# Substitutions in a minibinder against a YgiT-type zinc finger domain protein

Target, a YgiT-type zinc finger domain protein from Cyanobacteriota (possibly a single domain of it): MLPFDECPVCAGQIVEQEVTEIISSGKKKAALKLSAYVCCRCSERFYSLKSIQHIEKIRAELEG

Starting minibinder, 83 residues: SRPMALIRRFHRESHVLILKNPGESEESMKKMLDDMFNEFVEEAKKIPGMSKKEFLKTKNILEALKKWAVSEFIKMKKEMANQ

The predicted pose of the binder on its target:
């Protein structure tokens, strides 16, 4: 389900697509493929609850 | 930009708050999210060089994200109840 009819930042069209998120902690990095809602106009990304949960799990593993 | 960094942080932190508090009632979570929203609005007021127009735009974006977070919480609670 899309979170908005339009991008809340710029009113552009939002599409759901797979993106690569680079998560960093100090010198450690991880690349994570996630579904995101991406604005076609300004490229801002918005994440579902499940995607945020996954990002935070990986961030904690890098910090830990 | 500094307003966008604030907006991204709110998006992340509001969703983290939901994930860390799955046992909260809908009413209590709405209050917690509203309190967080108000804190971020106060931070936005302190951004140097922020025009009134840009501040109102930032506040409106934060409010939309708060409403989305509430919606995500309600969806999560319904999924938990169906298991």
């Amino acid at each position: 389900m899309l979170p908005f009819d339009e991008c809340p930042v710029c009113a552009g069209q939002i599409v759901e697509q797979e993106v690569t998120e680079i998560i960093s902690s100090g010198k450690k990095k991880a690349a994570l493929k996630l579904s995101a809602y991406v604005c076609c106009r300004c490229s801002e990304r918005f994440y579902s609850l499940k995607s945020i949960q996954h990002i935070e799990k990986i961030r904690a593993e890098l910090e830990g | 930009s500094r307003p966008m960094a604030l907006i991204r942080r709110f998006h992340r932190e509001s969703h983290v708050l939901i994930l860390k508090n799955p046992g909260e009632s809908e009413e209590s979570m709405k209050k917690m999210l509203d309190d967080m929203f108000n804190e971020f609005v106060e931070e936005a007021k302190k951004i140097p060089g922020m025009s009134k127009k840009e501040f109102l735009k930032t506040k409106n974006i934060l409010e939309a994200l708060k409403k989305w977070a509430v919606s995500e919480f309600i969806k999560m609670k319904k999924e938990m109840a169906n298991q």

The site centres on a largely nonpolar stretch of the target: loop residues Pro3, Phe4, Pro8, Val9 and Tyr47, strand residues Tyr37 and Phe46, and helix residues Leu49 and Ile52. Target Glu44 and Glu56 add negative charge. The binder meets this surface with helices 1 and 3.

All structures and binding effects here are computed, not measured. Each mutant is compared with the parent, the best design so far, and every substitution is in the binder.

## Lys57Gln/Ala64Gln

If the binder takes on Lys57Gln/Ala64Gln, its engagement with the target will likely stay about the same. In helix 3, Lys57 hydrogen-bonds to the backbone of target Val9, whereas Gln57 finds no lasting partner. Ala64 rests on target Phe4, and the longer Gln64 lies against target Pro8 instead. The changes may be minor or may offset each other. The starting design remains the parent.

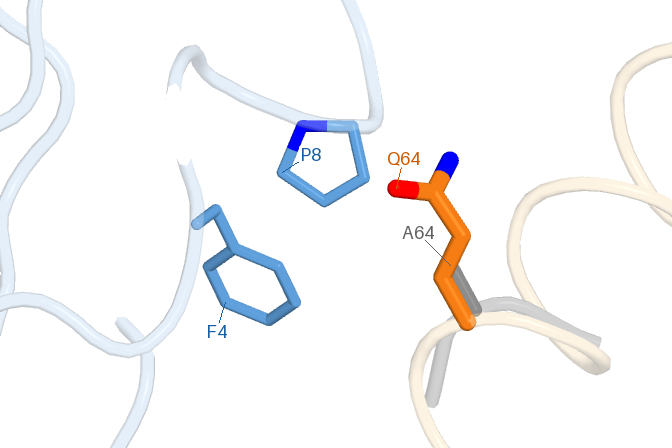
Ala64Gln near target Phe4 and Pro8, with the old side chain in gray, the new one in orange and target residues in blue. Only one of the repeated predictions is pictured each time, with dashes for its possible hydrogen bonds; only those that persist from model to model count as bonds in the text.

## Ile61Asp/Leu65Phe

For the Ile61Asp/Leu65Phe mutant, predicted affinity declines sharply. In the parent's helix 3, Ile61 covers target Pro8 and Val9, and Leu65 meets target Phe46. The mutant cannot be placed reliably on the target. Burying a carboxylate against nonpolar residues is probably costly, and a rigid ring may not fit the leucine's space, but the effects are not separated. The parent stays.

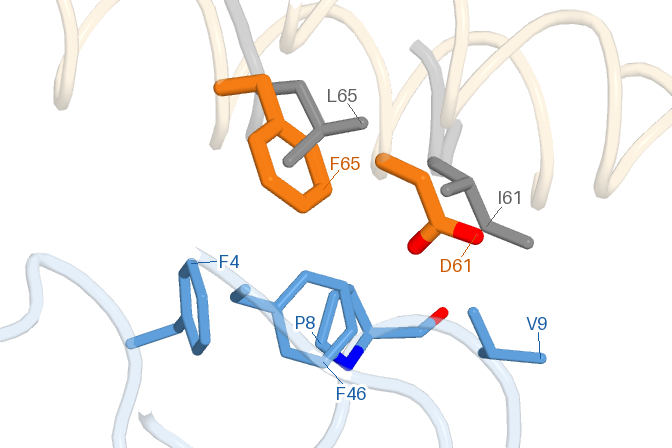
Ile61Asp and Leu65Phe with target Phe4, Pro8, Val9 and Phe46.

## Val16Ala/Ser71Glu

Model output for Val16Ala/Ser71Glu: improved binding to the target. In helix 1, Ala16 gives up the valine's contact with target Glu56. In helix 3, Ser71 only grazes target Met1, and Glu71 has no persistent contact. Binder Trp68 picks up target Ser48, but the contacts do not readily explain the gain, and neither substitution can be credited alone. Both carry forward into the new parent.

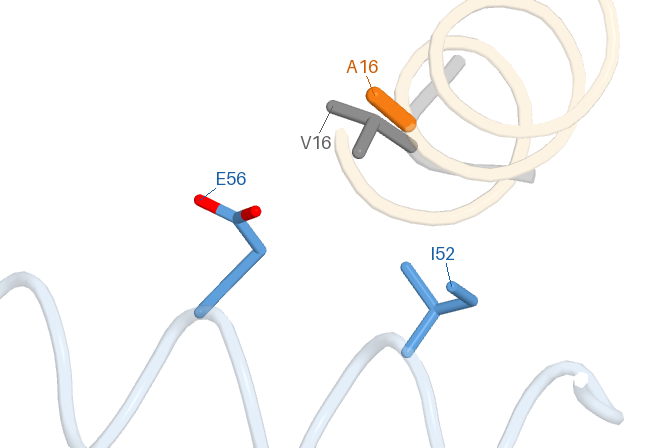
Val16Ala beside target Ile52 and Glu56.

## His11Phe/Glu72Ile

With His11Phe/Glu72Ile, engagement will likely be severely impaired. His11, in helix 1, sits against target Phe46 and Tyr47 and hydrogen-bonds to the latter's backbone. Glu72, in helix 3, both touches target Leu49 and bonds to its backbone. Neither new side chain can form such bonds, which may be why no dependable binding mode emerges. The parent is kept.

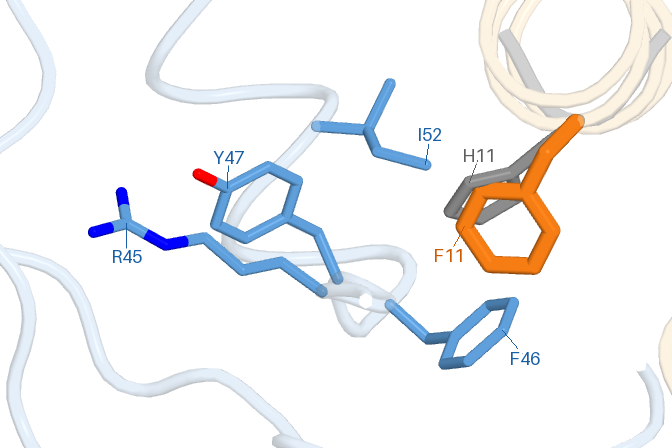
His11Phe with target Arg45, Phe46, Tyr47 and Ile52.

## Ile61Val

For the Ile61Val mutant, computed affinity declines. Valine is one carbon smaller but still meets target Pro8 and Val9. Elsewhere, binder Lys57 now leans on target Val9 and binder Trp68 on target Leu2, while binder His15 loses its hydrogen bond to the backbone of target Tyr47. A small shift across the interface may account for the loss in this background. The parent is unchanged.

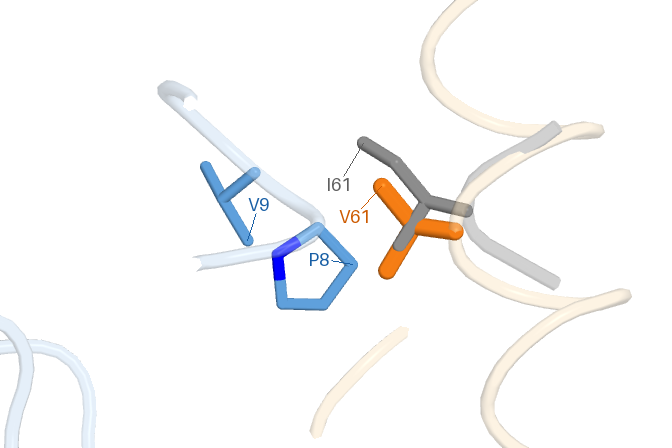
Ile61Val against target Pro8 and Val9.

## His11Asn/Trp68Phe

Model output for His11Asn/Trp68Phe: greatly impaired binding. Trp68, in helix 3, spreads over target Pro3, Phe4, Tyr37, Phe46, Tyr47 and Ser48, and phenylalanine offers a smaller ring. Asn11 is polar but may lack the reach and flat surface that His11 brings to target Phe46 and Tyr47. The mutant's placement is too uncertain to show which contacts suffer, and it is dropped.

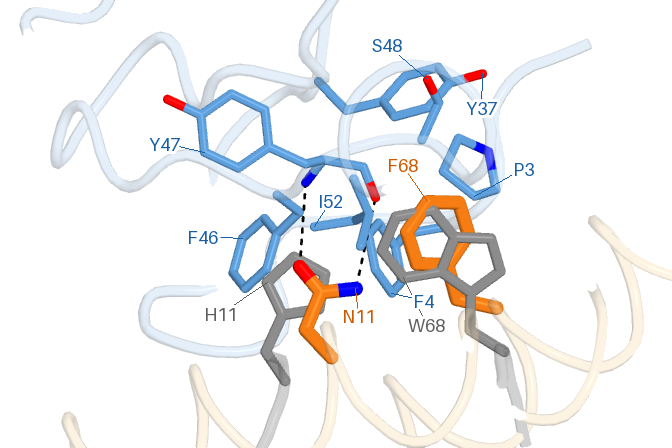
His11Asn and Trp68Phe among target residues including Pro3, Phe4, Tyr37, Phe46 and Tyr47.

## His11Leu/His15Gln

If the binder takes on His11Leu/His15Gln, engagement will likely be much weaker. Leu11 loses the hydrogen bond to target Tyr47 and only brushes target Phe46. One turn along helix 1, Gln15 keeps the histidine's bond to the target Tyr47 backbone and its contact with target Leu49, but lets go of target Ile52.

Binder Met4 and Leu19 also lose target Glu44 and Ile52, respectively, while binder Ala64 and Trp68 gain contacts at the target's N-terminus. Those gains apparently cannot make up for a looser helix 1. The parent stays.

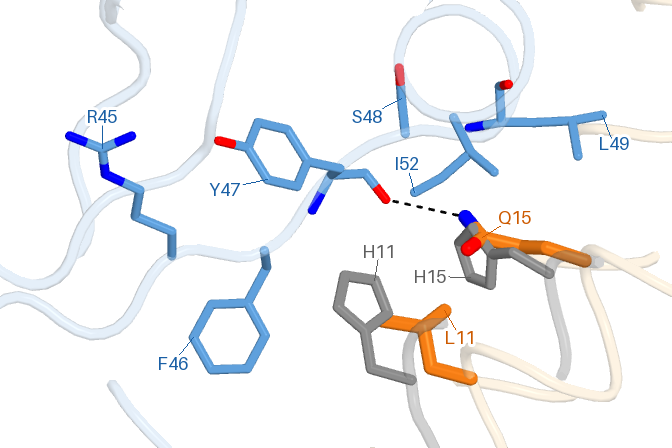
His11Leu and His15Gln with target residues including Phe46, Tyr47, Leu49 and Ile52.

## Met4Asn/Glu72Leu

For the Met4Asn/Glu72Leu mutant, predicted affinity falls steeply. Met4, early in helix 1, lies across target Val9 and Glu44, a span the short, polar asparagine may not cover. Leu72 is chemically suited to the side chain of target Leu49 but cannot replace the glutamate's bond to its backbone. Either could explain the lack of a well-defined complex. Neither is retained.

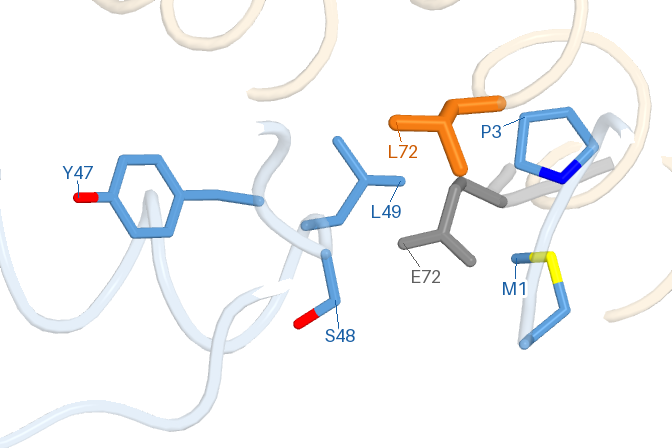
Glu72Leu with target Met1, Pro3, Tyr47, Ser48 and Leu49.

## Leu19Gln/Leu65Tyr

Model output for Leu19Gln/Leu65Tyr: much poorer binding. Leu19, in helix 1, nestles against Leu49, Ile52 and Gln53 of the target helix, where an amide would probably cover nonpolar surface less well. Tyr65 brings extra bulk and a hydroxyl to the position facing target Phe46. No trustworthy arrangement is found for the mutant, and the parent is kept.

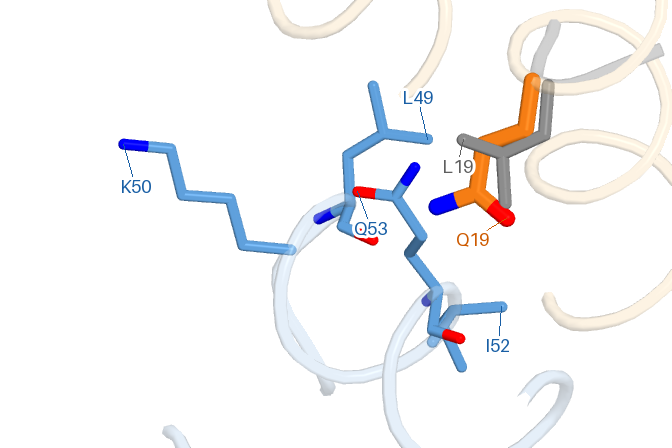
Leu19Gln, with the mutant laid onto the parent's pose, beside target Leu49, Lys50, Ile52 and Gln53.

## His11Arg

With His11Arg, engagement will likely be severely impaired. This single substitution leaves the binder without a reliable position, showing that position 11 is sensitive in its own right. Arginine can donate hydrogen bonds, but its long, charged side chain presumably cannot reproduce the compact fit of histidine against target Phe46 and Tyr47. The parent keeps His11.

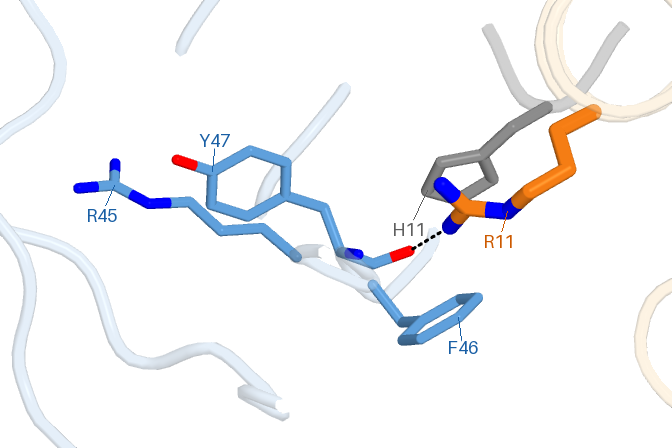
His11Arg beside target Arg45, Phe46 and Tyr47.

## His11Tyr/Arg12Phe

For the His11Tyr/Arg12Phe mutant, modelled affinity drops heavily. In this parent, Arg12 lies near the like charge of target Arg59, so a neutral residue might ease repulsion. Tyr11 keeps a ring, but its polar group sits farther out than histidine's and may miss the backbone of target Tyr47. The complex is too poorly defined to check either idea, and the mutant is set aside.

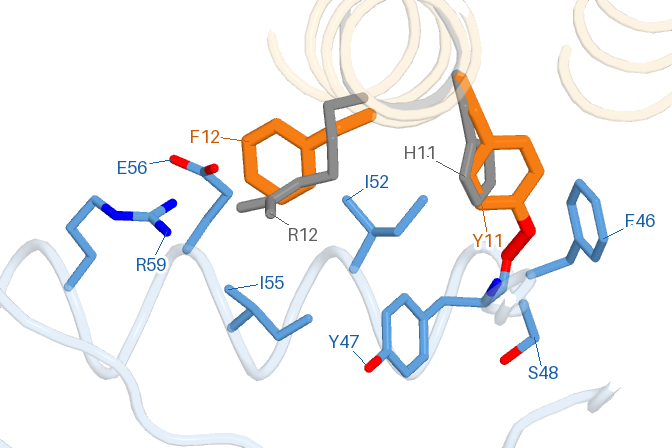
His11Tyr and Arg12Phe with target residues including Phe46, Tyr47, Glu56 and Arg59.

## Arg8Asn/Glu72Gln

Model output for Arg8Asn/Glu72Gln: strongly impaired binding. Arg8, in helix 1, forms a salt bridge with target Glu44 that neutral asparagine cannot make. Gln72 keeps the glutamate's shape but may be a weaker partner for the backbone of target Leu49. The mutant has no convincing placement, and either lost charge could be responsible. The parent stays.

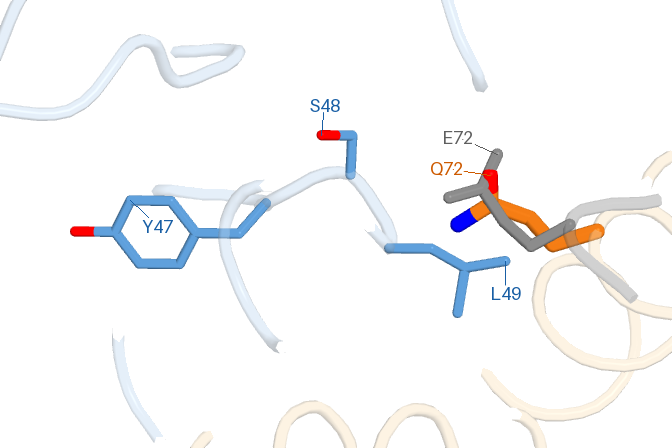
Glu72Gln beside target Tyr47, Ser48 and Leu49.

## Ile61Val/Trp68Phe

If the binder takes on Ile61Val/Trp68Phe, engagement will likely be enhanced. Val61 holds the contacts with target Pro8 and Val9. Phe68 keeps target Pro3, Phe4, Tyr37 and Tyr47 but releases Phe46 and Ser48.

Since Ile61Val alone is predicted to weaken binding, the gain points to Phe68, at least alongside Val61. The smaller ring may seat more comfortably despite touching less. This also suggests that Asn11 is the main liability in His11Asn/Trp68Phe. The mutant becomes the parent, carrying Val16Ala/Ile61Val/Trp68Phe/Ser71Glu.

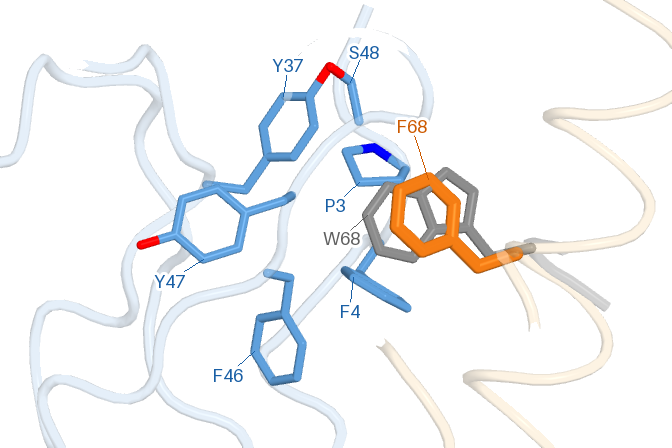
Trp68Phe among target Pro3, Phe4, Tyr37, Phe46, Tyr47 and Ser48.

## His11Gln/Phe68Trp

For the His11Gln/Phe68Trp mutant, predicted affinity declines sharply. Gln11 still touches target Phe46 and bonds to the backbone of target Tyr47, but no longer lies against that tyrosine. Trp68 regains target Phe46 and Ser48 and adds Leu2, so a wider footprint is not enough. The return of the less favored Val61 and Trp68 pairing and the loss of the histidine ring may both contribute. The parent is kept.

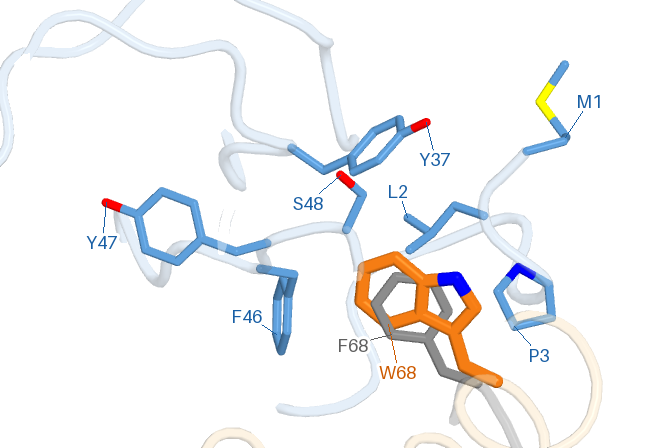
Phe68Trp with target residues including Leu2, Pro3, Tyr37, Phe46, Tyr47 and Ser48.

## Arg12Asn/Glu72Met

Model output for Arg12Asn/Glu72Met: far weaker binding. Here Arg12 only skims target Ile52 and Glu56, while Glu72 contacts target Ser48 and Leu49 and bonds to the latter's backbone. Losing that bond is a plausible cause, though the substitutions are not separated and the mutant's orientation is uncertain. Neither carries forward.

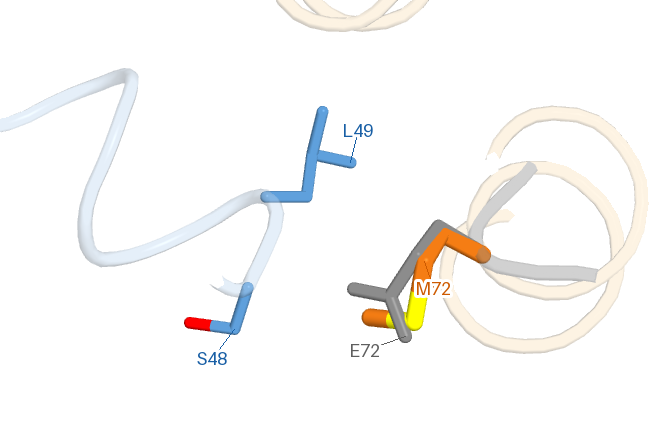
Glu72Met, with the mutant laid onto the parent's pose, beside target Ser48 and Leu49.

## Leu65Tyr

With Leu65Tyr alone, engagement will likely be greatly impaired. Leu65 fits against target Phe4 and Phe46, and the tyrosine mutant yields no credible complex. The space probably suits an aliphatic side chain better than a larger aromatic one, consistent with both double mutants that put a ring here. The parent keeps Leu65.

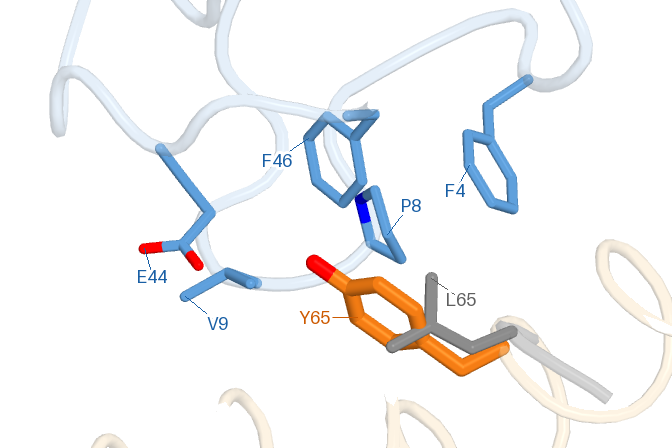
Leu65Tyr with target Phe4, Pro8, Val9, Glu44 and Phe46.

## Ala16Val

For the Ala16Val mutant, computed affinity improves. The restored valine reaches target Glu56, which alanine does not, and binder Arg12 regains its salt bridge to the same residue. Valine may help hold the glutamate in place. The earlier gain from Val16Ala/Ser71Glu may therefore come from Glu71 or depend on that background. This mutant becomes the parent.

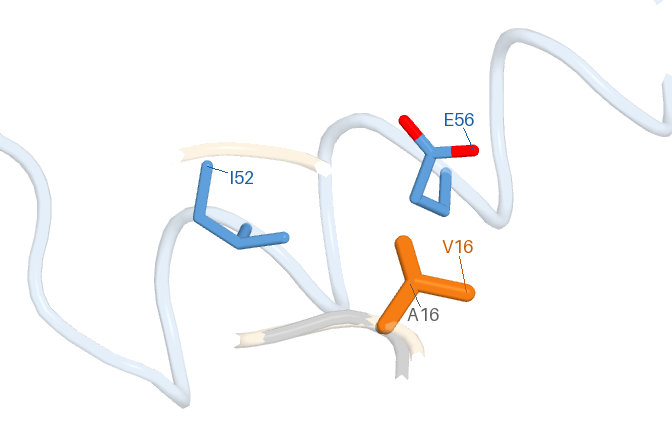
Ala16Val beside target Ile52 and Glu56.

## Val16His

Model output for Val16His: impaired binding. His16 still touches target Glu56, but binder Arg12 loses its salt bridge there, along with its closeness to target Arg59. Binder Leu19 also comes off target Ile52. The larger ring may displace its neighbours. The parent keeps Val16.

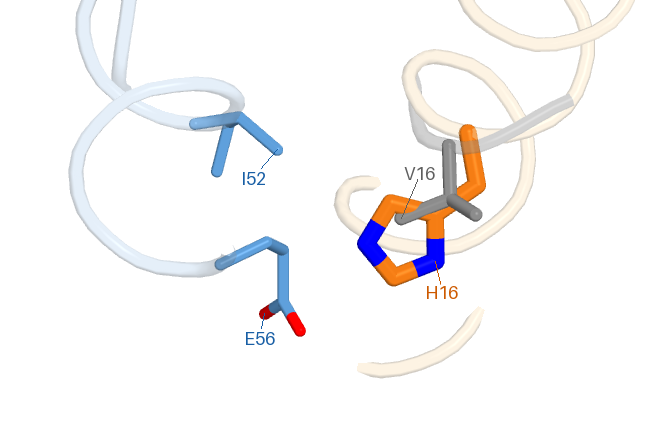
Val16His beside target Ile52 and Glu56.

## The resulting design and the target's preferences

The best design is the Ala16Val mutant, which differs from the start by Ile61Val/Trp68Phe/Ser71Glu. It is predicted to bind far better than the start, with a confidently modelled interface.

Final sequence: SRPMALIRRFHRESHVLILKNPGESEESMKKMLDDMFNEFVEEAKKIPGMSKKEFLKTKNVLEALKKFAVEEFIKMKKEMANQ

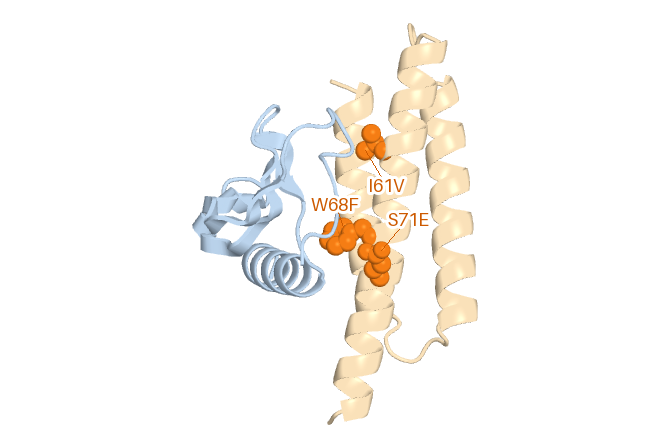
The final complex, with the target in pale blue, the binder in pale orange and the side chains changed by Ile61Val/Trp68Phe/Ser71Glu as orange spheres.

On binder helix 1, the predictions favor histidine at 11, combining a compact ring against target Phe46 and Tyr47 with a backbone hydrogen bond. Binder His15 bonds to the same target Tyr47 backbone and joins Ile18 and Leu19 around target Leu49. Binder Arg8 and Arg12 pair with target Glu44 and Glu56, and in the final background valine is preferred to alanine or histidine at 16.

On helix 3, they favor nonpolar side chains of closely matched size: leucine at 65 against target Phe4 and Phe46, and phenylalanine at 68 together with valine at 61. They also favor keeping Glu72 at the backbone of target Leu49, although it is only ever changed alongside another residue. Binder Glu71 is retained without a clear interface role, and Glu79 forms a salt bridge with target Lys50.

The predictions argue against replacing His11, putting an aromatic ring at 65 or shortening Ile61 while Trp68 remains. Less directly, the double mutants caution against a charge at 61 and against losing Arg8 or Glu72.